The target is an Hpt domain-containing protein from Dasania.

Target sequence: MVLEHLDMESLETLREVMGAEFTHLVETFITDSDMRVTSIAETVNAADADAIRRAAHSLKGSASNMGALSLADLCRRLESMGAESKLEETHDLLEQVRKEYSLVREALQAL

Starting nanobody, numbered sequentially along the chain: DVQLVESGGGLVQPGGSLRLSCAASESISGLYLLAWYRQGPGEQRELVAVINVGDLEVYADSVKGRFTISRDNAKNMVYLLMSNLRPEDTAVYYCNRFGGGPWGQGTQVTVSS

The predicted pose of the binder on its target:
Amino acid sequence: MVLEHLDMESLETLREVMGAEFTHLVETFITDSDMRVTSIAETVNAADADAIRRAAHSLKGSASNMGALSLADLCRRLESMGAESKLEETHDLLEQVRKEYSLVREALQAL
Amino acid sequence: DVQLVESGGGLVQPGGSLRLSCAASESISGLYLLAWYRQGPGEQRELVAVINVGDLEVYADSVKGRFTISRDNAKNMVYLLMSNLRPEDTAVYYCNRFGGGPWGQGTQVTVSS
């Protein structure tokens, strides 16, 4: 679909409905996602396959919900690695998640 | 894809109350935004209320102070408590994740004297 880090059309629809509360929604999402990325990092460092799967699944859902489709896809891949206990590349994929999330975070803050 | 099934609609008098329920086919704990929508006769579907995974609830101006959205992650349920209903609230009500997913059949709410 889009090479963008964030689906702005969907978010503008949400902003129009929510009005002033949209800023609070974005701030809450960022706070929650900061914590989820930290959690993913912890599970990768612990090499806990099932914990990786669960943590990645959670951020995947949230990212998709907010229109961050590239971030969601990275999380889906990490979730699959956890589900298959294929942990050799999880550190590299974690860095891709961190990088993509930082771009999503920056885009959300510029709204 | 999570499937969401609406129930609890019915016929009520103006000023009455209803509680709508939405049952999910799988865990909703990872879904950041869940929402209720409604569609009146001949109208486009509109967003009524949104709830995030935390403490934020947001409502369309037309229902503020009268409707309350809630979620129960343990039961995979989303609710809409509707109070002080008006004829203009007559619609088919739908529950969905914000921004996507297949629509359910909805549940009809009719407010009539």

All structures and effects described here come from computational prediction, and none has been confirmed by experiment.

## Step 1: positions 32 and 33

Given the replacements tyrosine 32 to tryptophan and leucine 33 to tyrosine, predicted binding drops. In the starting design, our first template, both CDR1 residues hydrogen bond through their backbones to target Asn65. Tyr32 also lies against target Phe29 and Ser62, and Leu33 against target Leu25 and Met66. The larger rings may crowd this patch, but the variant cannot be placed reliably enough to tell.

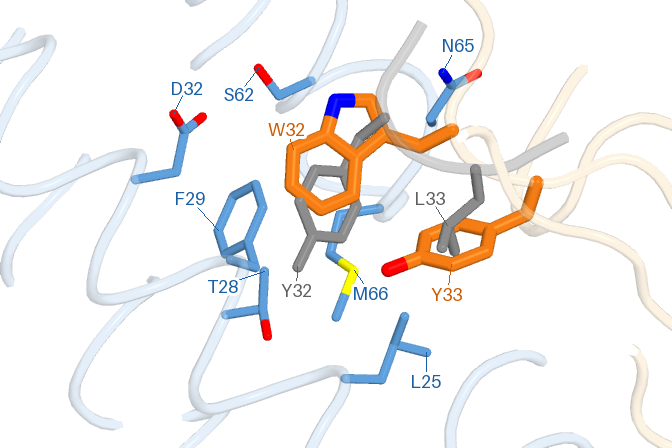
Tyrosine 32 to tryptophan and leucine 33 to tyrosine, with old side chains gray, new ones orange, and target residues including Leu25, Phe29 and Asn65 blue. Dashes in these pictures mark polar contacts in a single prediction; only those that persist from model to model count as bonds in the text.

## Step 2: positions 52 and 98

With asparagine 52 to tyrosine and phenylalanine 98 to alanine, the modelled complex seems more loosely bound. In the template, Asn52 in CDR2 only grazes target Thr28, while Phe98 in CDR3 rests on target Leu14. Alanine would give up that hydrophobic contact, though without a dependable pose neither replacement can be singled out.

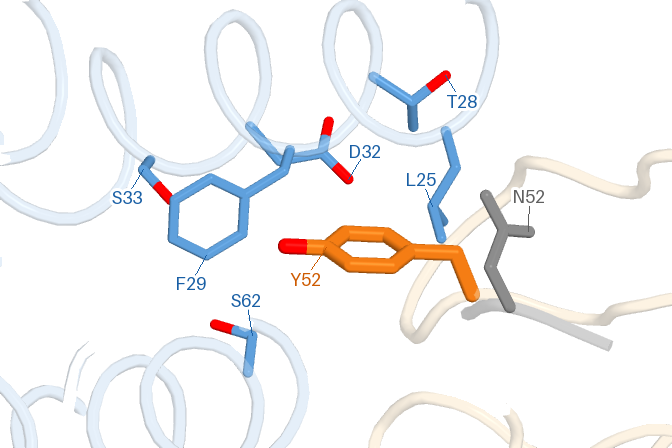
Asparagine 52 to tyrosine, with target Leu25, Thr28 and Asp32.

## Step 3: positions 32, 56 and 98

Changing tyrosine 32 to phenylalanine, leucine 56 to isoleucine and phenylalanine 98 to isoleucine is predicted to render the nanobody less potent at binding. This alters template contacts in all three loops: Tyr32 with target Phe29, Leu56 with target His24 and Leu25, and Phe98 with target Leu14. The variant's placement is uncertain, so contacts cannot explain the decline.

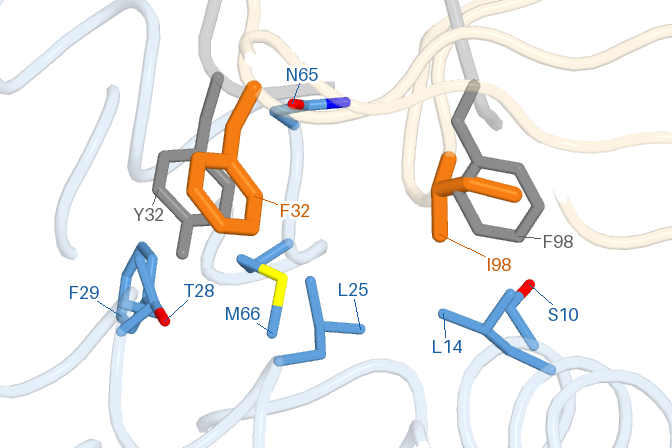
Tyrosine 32 to phenylalanine and phenylalanine 98 to isoleucine, with target Leu14, Phe29 and Asn65.

## Step 4: positions 56 and 58

For leucine 56 to isoleucine and valine 58 to methionine, the model expects binding to fall. The original CDR2 pair covers target His24, Leu25, Met18 and Glu21. A long methionine may be hard to fit beside the last two, but no trustworthy pose shows this. The starting design remains the template.

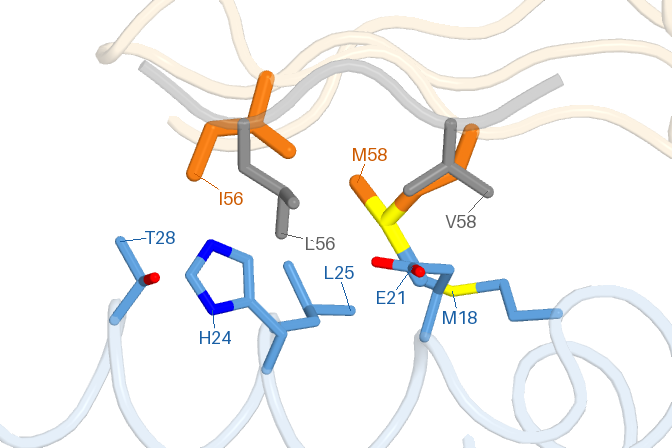
Leucine 56 to isoleucine and valine 58 to methionine, with target Met18, Glu21 and His24.

## Step 5: positions 58 and 99

The variant with valine 58 to glycine and glycine 99 to asparagine is predicted to bind far better. Position 58 gives up its packing against target Met18 and Glu21, and neighbouring binder Tyr59 gains a backbone-to-backbone hydrogen bond with target Val17. Removing the side chain plausibly lets the main chains approach.

In CDR3, Asn99 hydrogen bonds to target Ser10, where glycine had no lasting contact. Binder Leu33 and Phe98 also pick up target Leu14 and Thr13, respectively, although some contacts go, including the bond from binder Arg97 to target Ser64. Either replacement could drive the gain, and both enter the template.

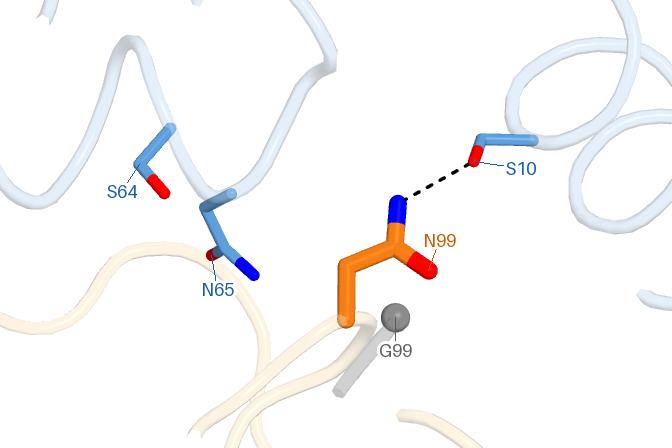
Glycine 99 to asparagine, with target Ser10, Ser64 and Asn65.

## Step 6: positions 58 and 99

Incorporating glycine 58 to phenylalanine and asparagine 99 to tyrosine is expected to reduce affinity sharply. Both rings find partners, Phe58 at target Val17, Met18 and Glu21, and Tyr99 around target Asp7 and Leu69. However, the hydrogen bonds to target Ser10 and the Val17 backbone disappear, and the added packing apparently cannot make up for them.

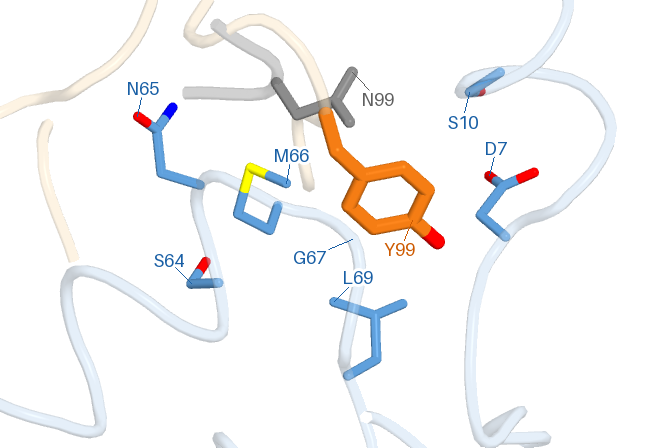
Asparagine 99 to tyrosine, with target Asp7, Ser10, Gly67 and Leu69.

## Step 7: positions 56 and 58

Given leucine 56 to alanine and glycine 58 to glutamate, computed binding drops steeply. Alanine would shorten the binder's reach to target His24, and glutamate would put a negative charge near target Glu21. Both explanations are inferred from the template, since the variant has no convincing docked arrangement.

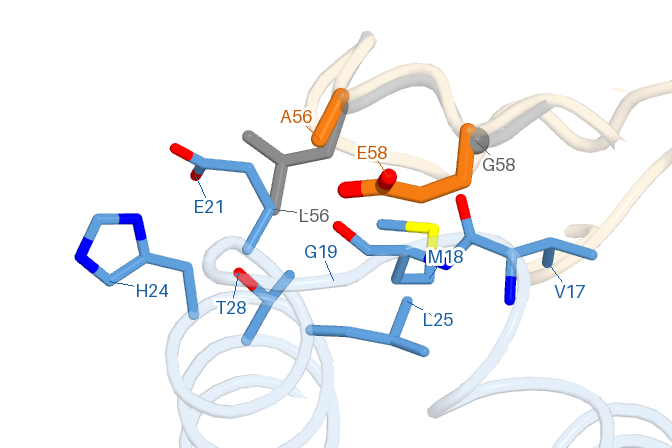
Leucine 56 to alanine and glycine 58 to glutamate, laid onto the template's pose beside target Met18, Glu21 and His24.

## Step 8: positions 58 and 98

With glycine 58 to leucine and phenylalanine 98 to isoleucine, the predicted complex seems much more loosely bound. The template's Phe98 lies along target Ser10, Thr13 and Leu14, while its Gly58 just brushes target Val17 and Met18. Leucine might obstruct the backbone approach there, but the new geometry is unresolved.

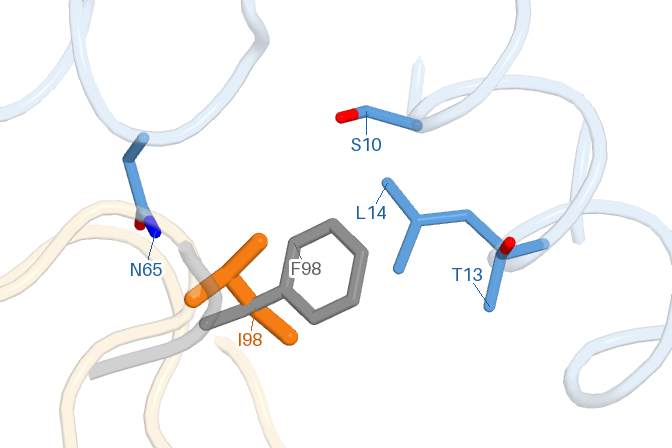
Phenylalanine 98 to isoleucine, laid onto the template's pose beside target Ser10, Thr13 and Leu14.

## Step 9: positions 52 and 58

Changing asparagine 52 to leucine and glycine 58 to lysine renders the nanobody a much weaker binder in the prediction. Leu52 keeps the contact with target Leu25 and adds Met18, while Lys58 leans on target Met18 and Glu21 without forming a salt bridge. Binder Tyr59 again loses its backbone bond to target Val17, a plausible cost of filling position 58.

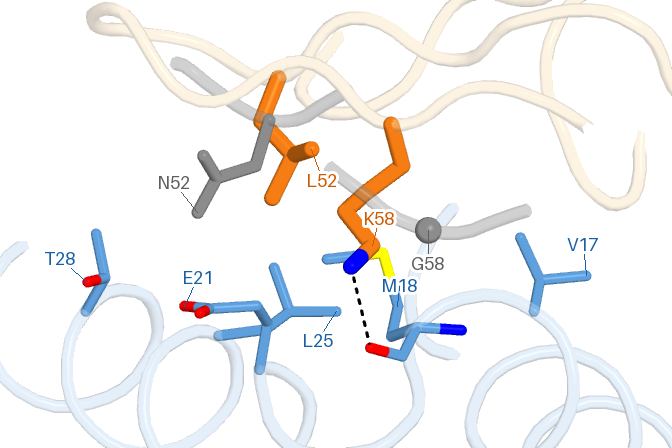
Asparagine 52 to leucine and glycine 58 to lysine, with target Met18, Glu21 and Leu25.

## Step 10: positions 56 and 97

For leucine 56 to arginine and arginine 97 to tyrosine, binding is expected to fall. Arg56 retains the contact with target His24 and forms a salt bridge with target Glu21. Position 97 stays marginal, and binder Phe98 loses target Thr13. Salt bridges often barely repay the cost of stripping water from their charges, which may be why this one does not rescue the pair.

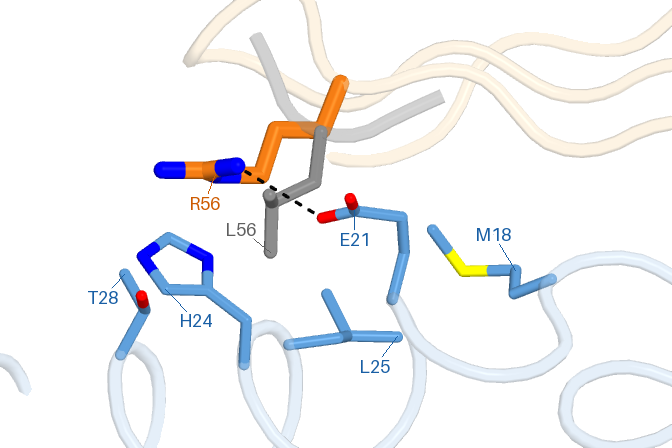
Leucine 56 to arginine, with target Glu21 and His24.

## Step 11: positions 32, 54 and 56

The variant with tyrosine 32 to phenylalanine, glycine 54 to glutamate and leucine 56 to isoleucine binds better, according to the model. Phe32 loses tyrosine's hydrogen bonds to the target backbone but keeps its seat among target Leu25, Thr28, Phe29, Ser62, Asn65 and Met66, suggesting that the ring matters more than the hydroxyl.

Glu54 adds hydrogen bonds to target His24 and Thr28, where glycine made no steady contact. The branched Ile56 reaches target Met18 and Glu21 as well as His24. All three replacements join the template, with their separate contributions unknown.

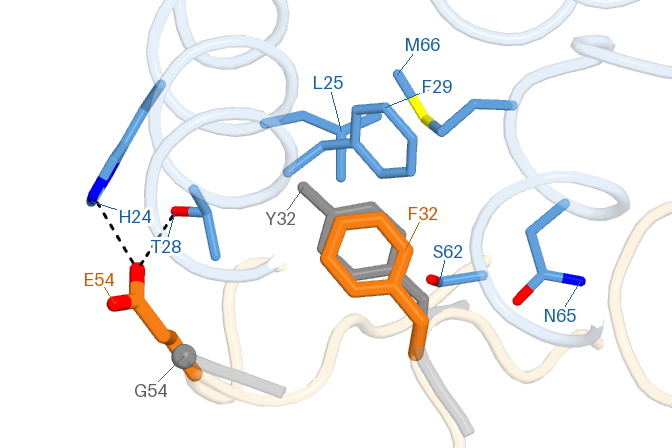
Tyrosine 32 to phenylalanine and glycine 54 to glutamate, with target His24, Thr28, Phe29 and Met66.

## Step 12: positions 33 and 97

Incorporating leucine 33 to lysine and arginine 97 to serine is predicted to reduce affinity greatly. Each new residue adds a hydrogen bond to target Asn65, but position 33 loses target Leu25, and binder Phe32 and Ile56 shed some packing. Putting a charge beside hydrophobic target Leu14 may be costly, though the serine could share the blame.

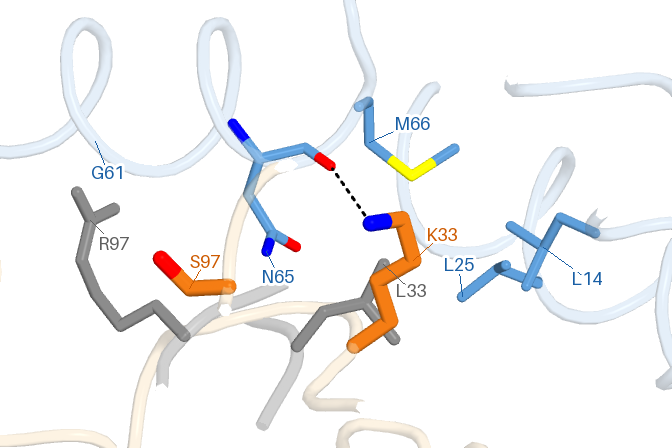
Leucine 33 to lysine and arginine 97 to serine, with target Leu14, Leu25 and Asn65.

## Step 13: positions 30 and 58

Given glycine 30 to leucine and glycine 58 to histidine, modelled binding drops a long way. Where the glycines hardly met the target, Leu30 now touches target Ser58, and binder His58 meets target Met18 and Glu21. Meanwhile binder Leu33, Val50 and Asn52 lose packing, as though the added bulk unseats the surrounding interface.

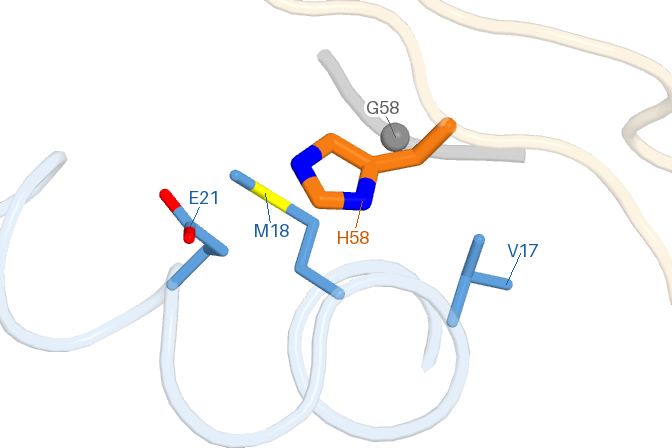
Glycine 58 to histidine, with target Val17, Met18 and Glu21.

## Step 14: positions 33 and 50

With leucine 33 to tyrosine and valine 50 to alanine, the computed complex seems more loosely bound. Tyr33 keeps leucine's partners and adds a hydrogen bond to the backbone of target Asn65. Ala50, however, scarcely reaches target Val17 and Met18, which valine covered, and binder Glu54 lets go of target Thr28. Lost hydrophobic cover is one reasonable explanation.

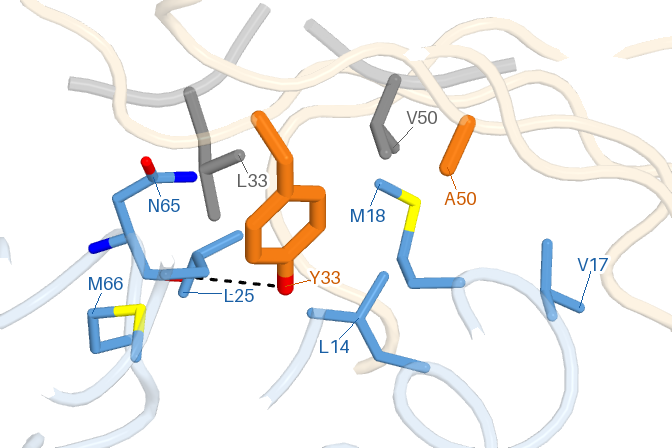
Leucine 33 to tyrosine and valine 50 to alanine, with target Val17, Met18 and Asn65.

## Step 15: positions 32, 58 and 59

Changing phenylalanine 32 to tryptophan, glycine 58 to aspartate and tyrosine 59 to phenylalanine is predicted to leave the nanobody far less potent at binding. Trp32 trades target Met66 for target Asp32. Asp58 presses against target Val17, Met18 and Glu21, while binder Val50 loses its packing and position 59 its backbone bond. That bond needs no tyrosine hydroxyl, so the aspartate is a plausible cause.

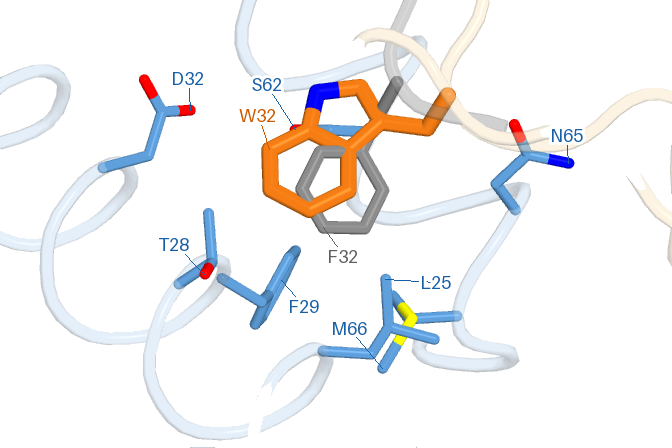
Phenylalanine 32 to tryptophan, with target Phe29, Asp32 and Met66.

## Step 16: positions 53 and 57

For valine 53 to phenylalanine and glutamate 57 to threonine, the model expects binding to rise. Valine only skimmed target Thr28 and Asp32, whereas the larger ring lies against both, a helical turn apart. Thr57, like the glutamate, hardly touches target Met18, and binder Glu54 loses its bond to target His24 and its packing against Thr28. The ring looks the likelier contributor, though removing a negative charge could also help. Both replacements pass into the template.

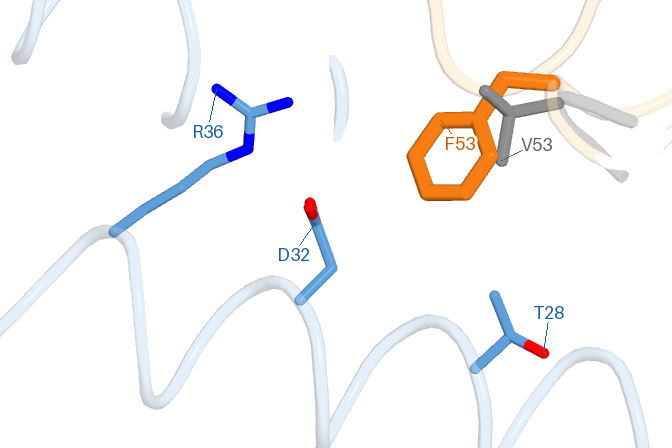
Valine 53 to phenylalanine, with target Thr28, Asp32 and Arg36.

## Step 17: positions 29, 31 and 98

The variant with serine 29 to glutamate, leucine 31 to isoleucine and phenylalanine 98 to isoleucine is predicted to bind about equally. Neither CDR1 position has a steady target contact before or after. Ile98 gives up target Ser10, Thr13 and Leu14 but keeps its backbone bond to target Asn65 and now nestles against that residue. Binder Val50 picks up target Leu14, perhaps compensating. The template is unchanged.

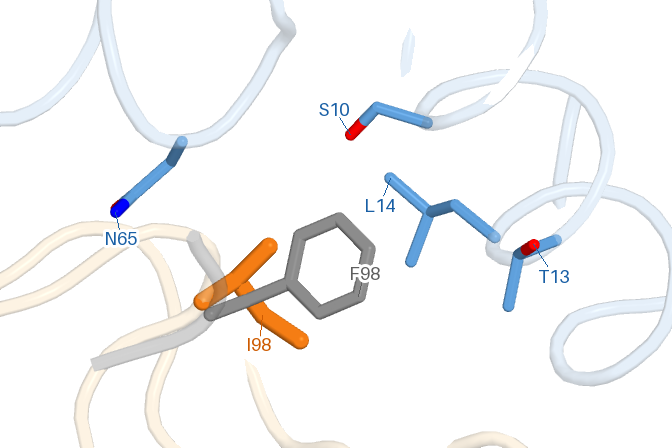
Phenylalanine 98 to isoleucine, with target Ser10, Thr13, Leu14 and Asn65.

## Step 18: positions 53 and 98

Incorporating phenylalanine 53 to serine and phenylalanine 98 to lysine is expected to cut affinity heavily. Serine forfeits the ring's packing against target Thr28 and Asp32. Lys98 keeps the backbone bond to target Asn65 and hydrogen bonds to target Ser10, but brings a charged side chain against target Leu14. Either loss of hydrophobic surface could be responsible.

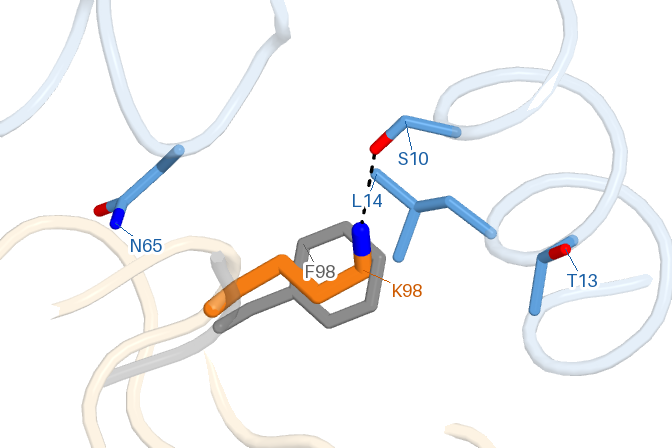
Phenylalanine 98 to lysine, with target Ser10, Leu14 and Asn65.

## Step 19: positions 30 and 98

Given glycine 30 to aspartate and phenylalanine 98 to isoleucine, predicted binding stays about level. Asp30, like glycine, only grazes target Arg36 and forms no salt bridge. Ile98 repeats the exchange of contacts seen in step 17, suggesting that this template does not need a ring there. Neither replacement is kept.

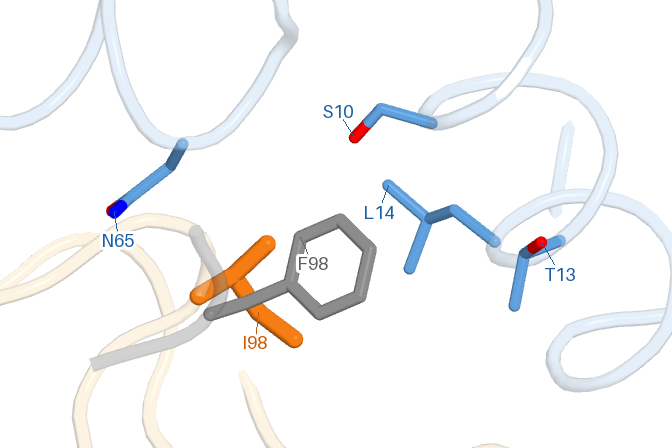
Phenylalanine 98 to isoleucine, beside target Ser10, Thr13, Leu14 and Asn65.

## The resulting design

The best design overall is the template from step 16: DVQLVESGGGLVQPGGSLRLSCAASESISGLFLLAWYRQGPGEQRELVAVINFEDITGYADSVKGRFTISRDNAKNMVYLLMSNLRPEDTAVYYCNRFNGGPWGQGTQVTVSS

It carries Phe32, Phe53, Glu54, Ile56, Thr57, Gly58 and Asn99. Its interface is confidently modelled, and it is predicted to bind far better than the starting nanobody.

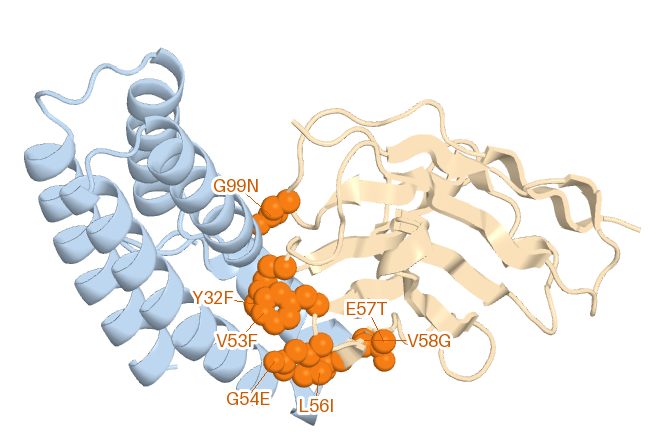
The whole final complex, with the target pale blue, the binder pale orange and side chains that differ from the start as orange spheres.

The predictions favor hydrophobic cover across this target's helices. Binder Phe32 and Leu33 occupy the patch around target Leu14, Leu25, Phe29 and Met66. Binder Leu47, Val50 and Ile56 cover the stretch around target Val17 and Met18, and a ring at binder position 53 reaches target Thr28 and Asp32. In the final template, position 98 accepts phenylalanine or isoleucine.

The favored hydrogen bonds run from the backbones of binder residues 33 and 98 to target Asn65, from the backbone of binder Tyr59 to target Val17, and from binder Asn99 to target Ser10 and Ser64.

At binder position 58 the predictions favor glycine, as every variant that restored a side chain fared far worse. They also lean against tryptophan at 32, lysine at 33 or 98, tyrosine at 99, and smaller side chains at 50 or 53, although each of these was tried only alongside other replacements.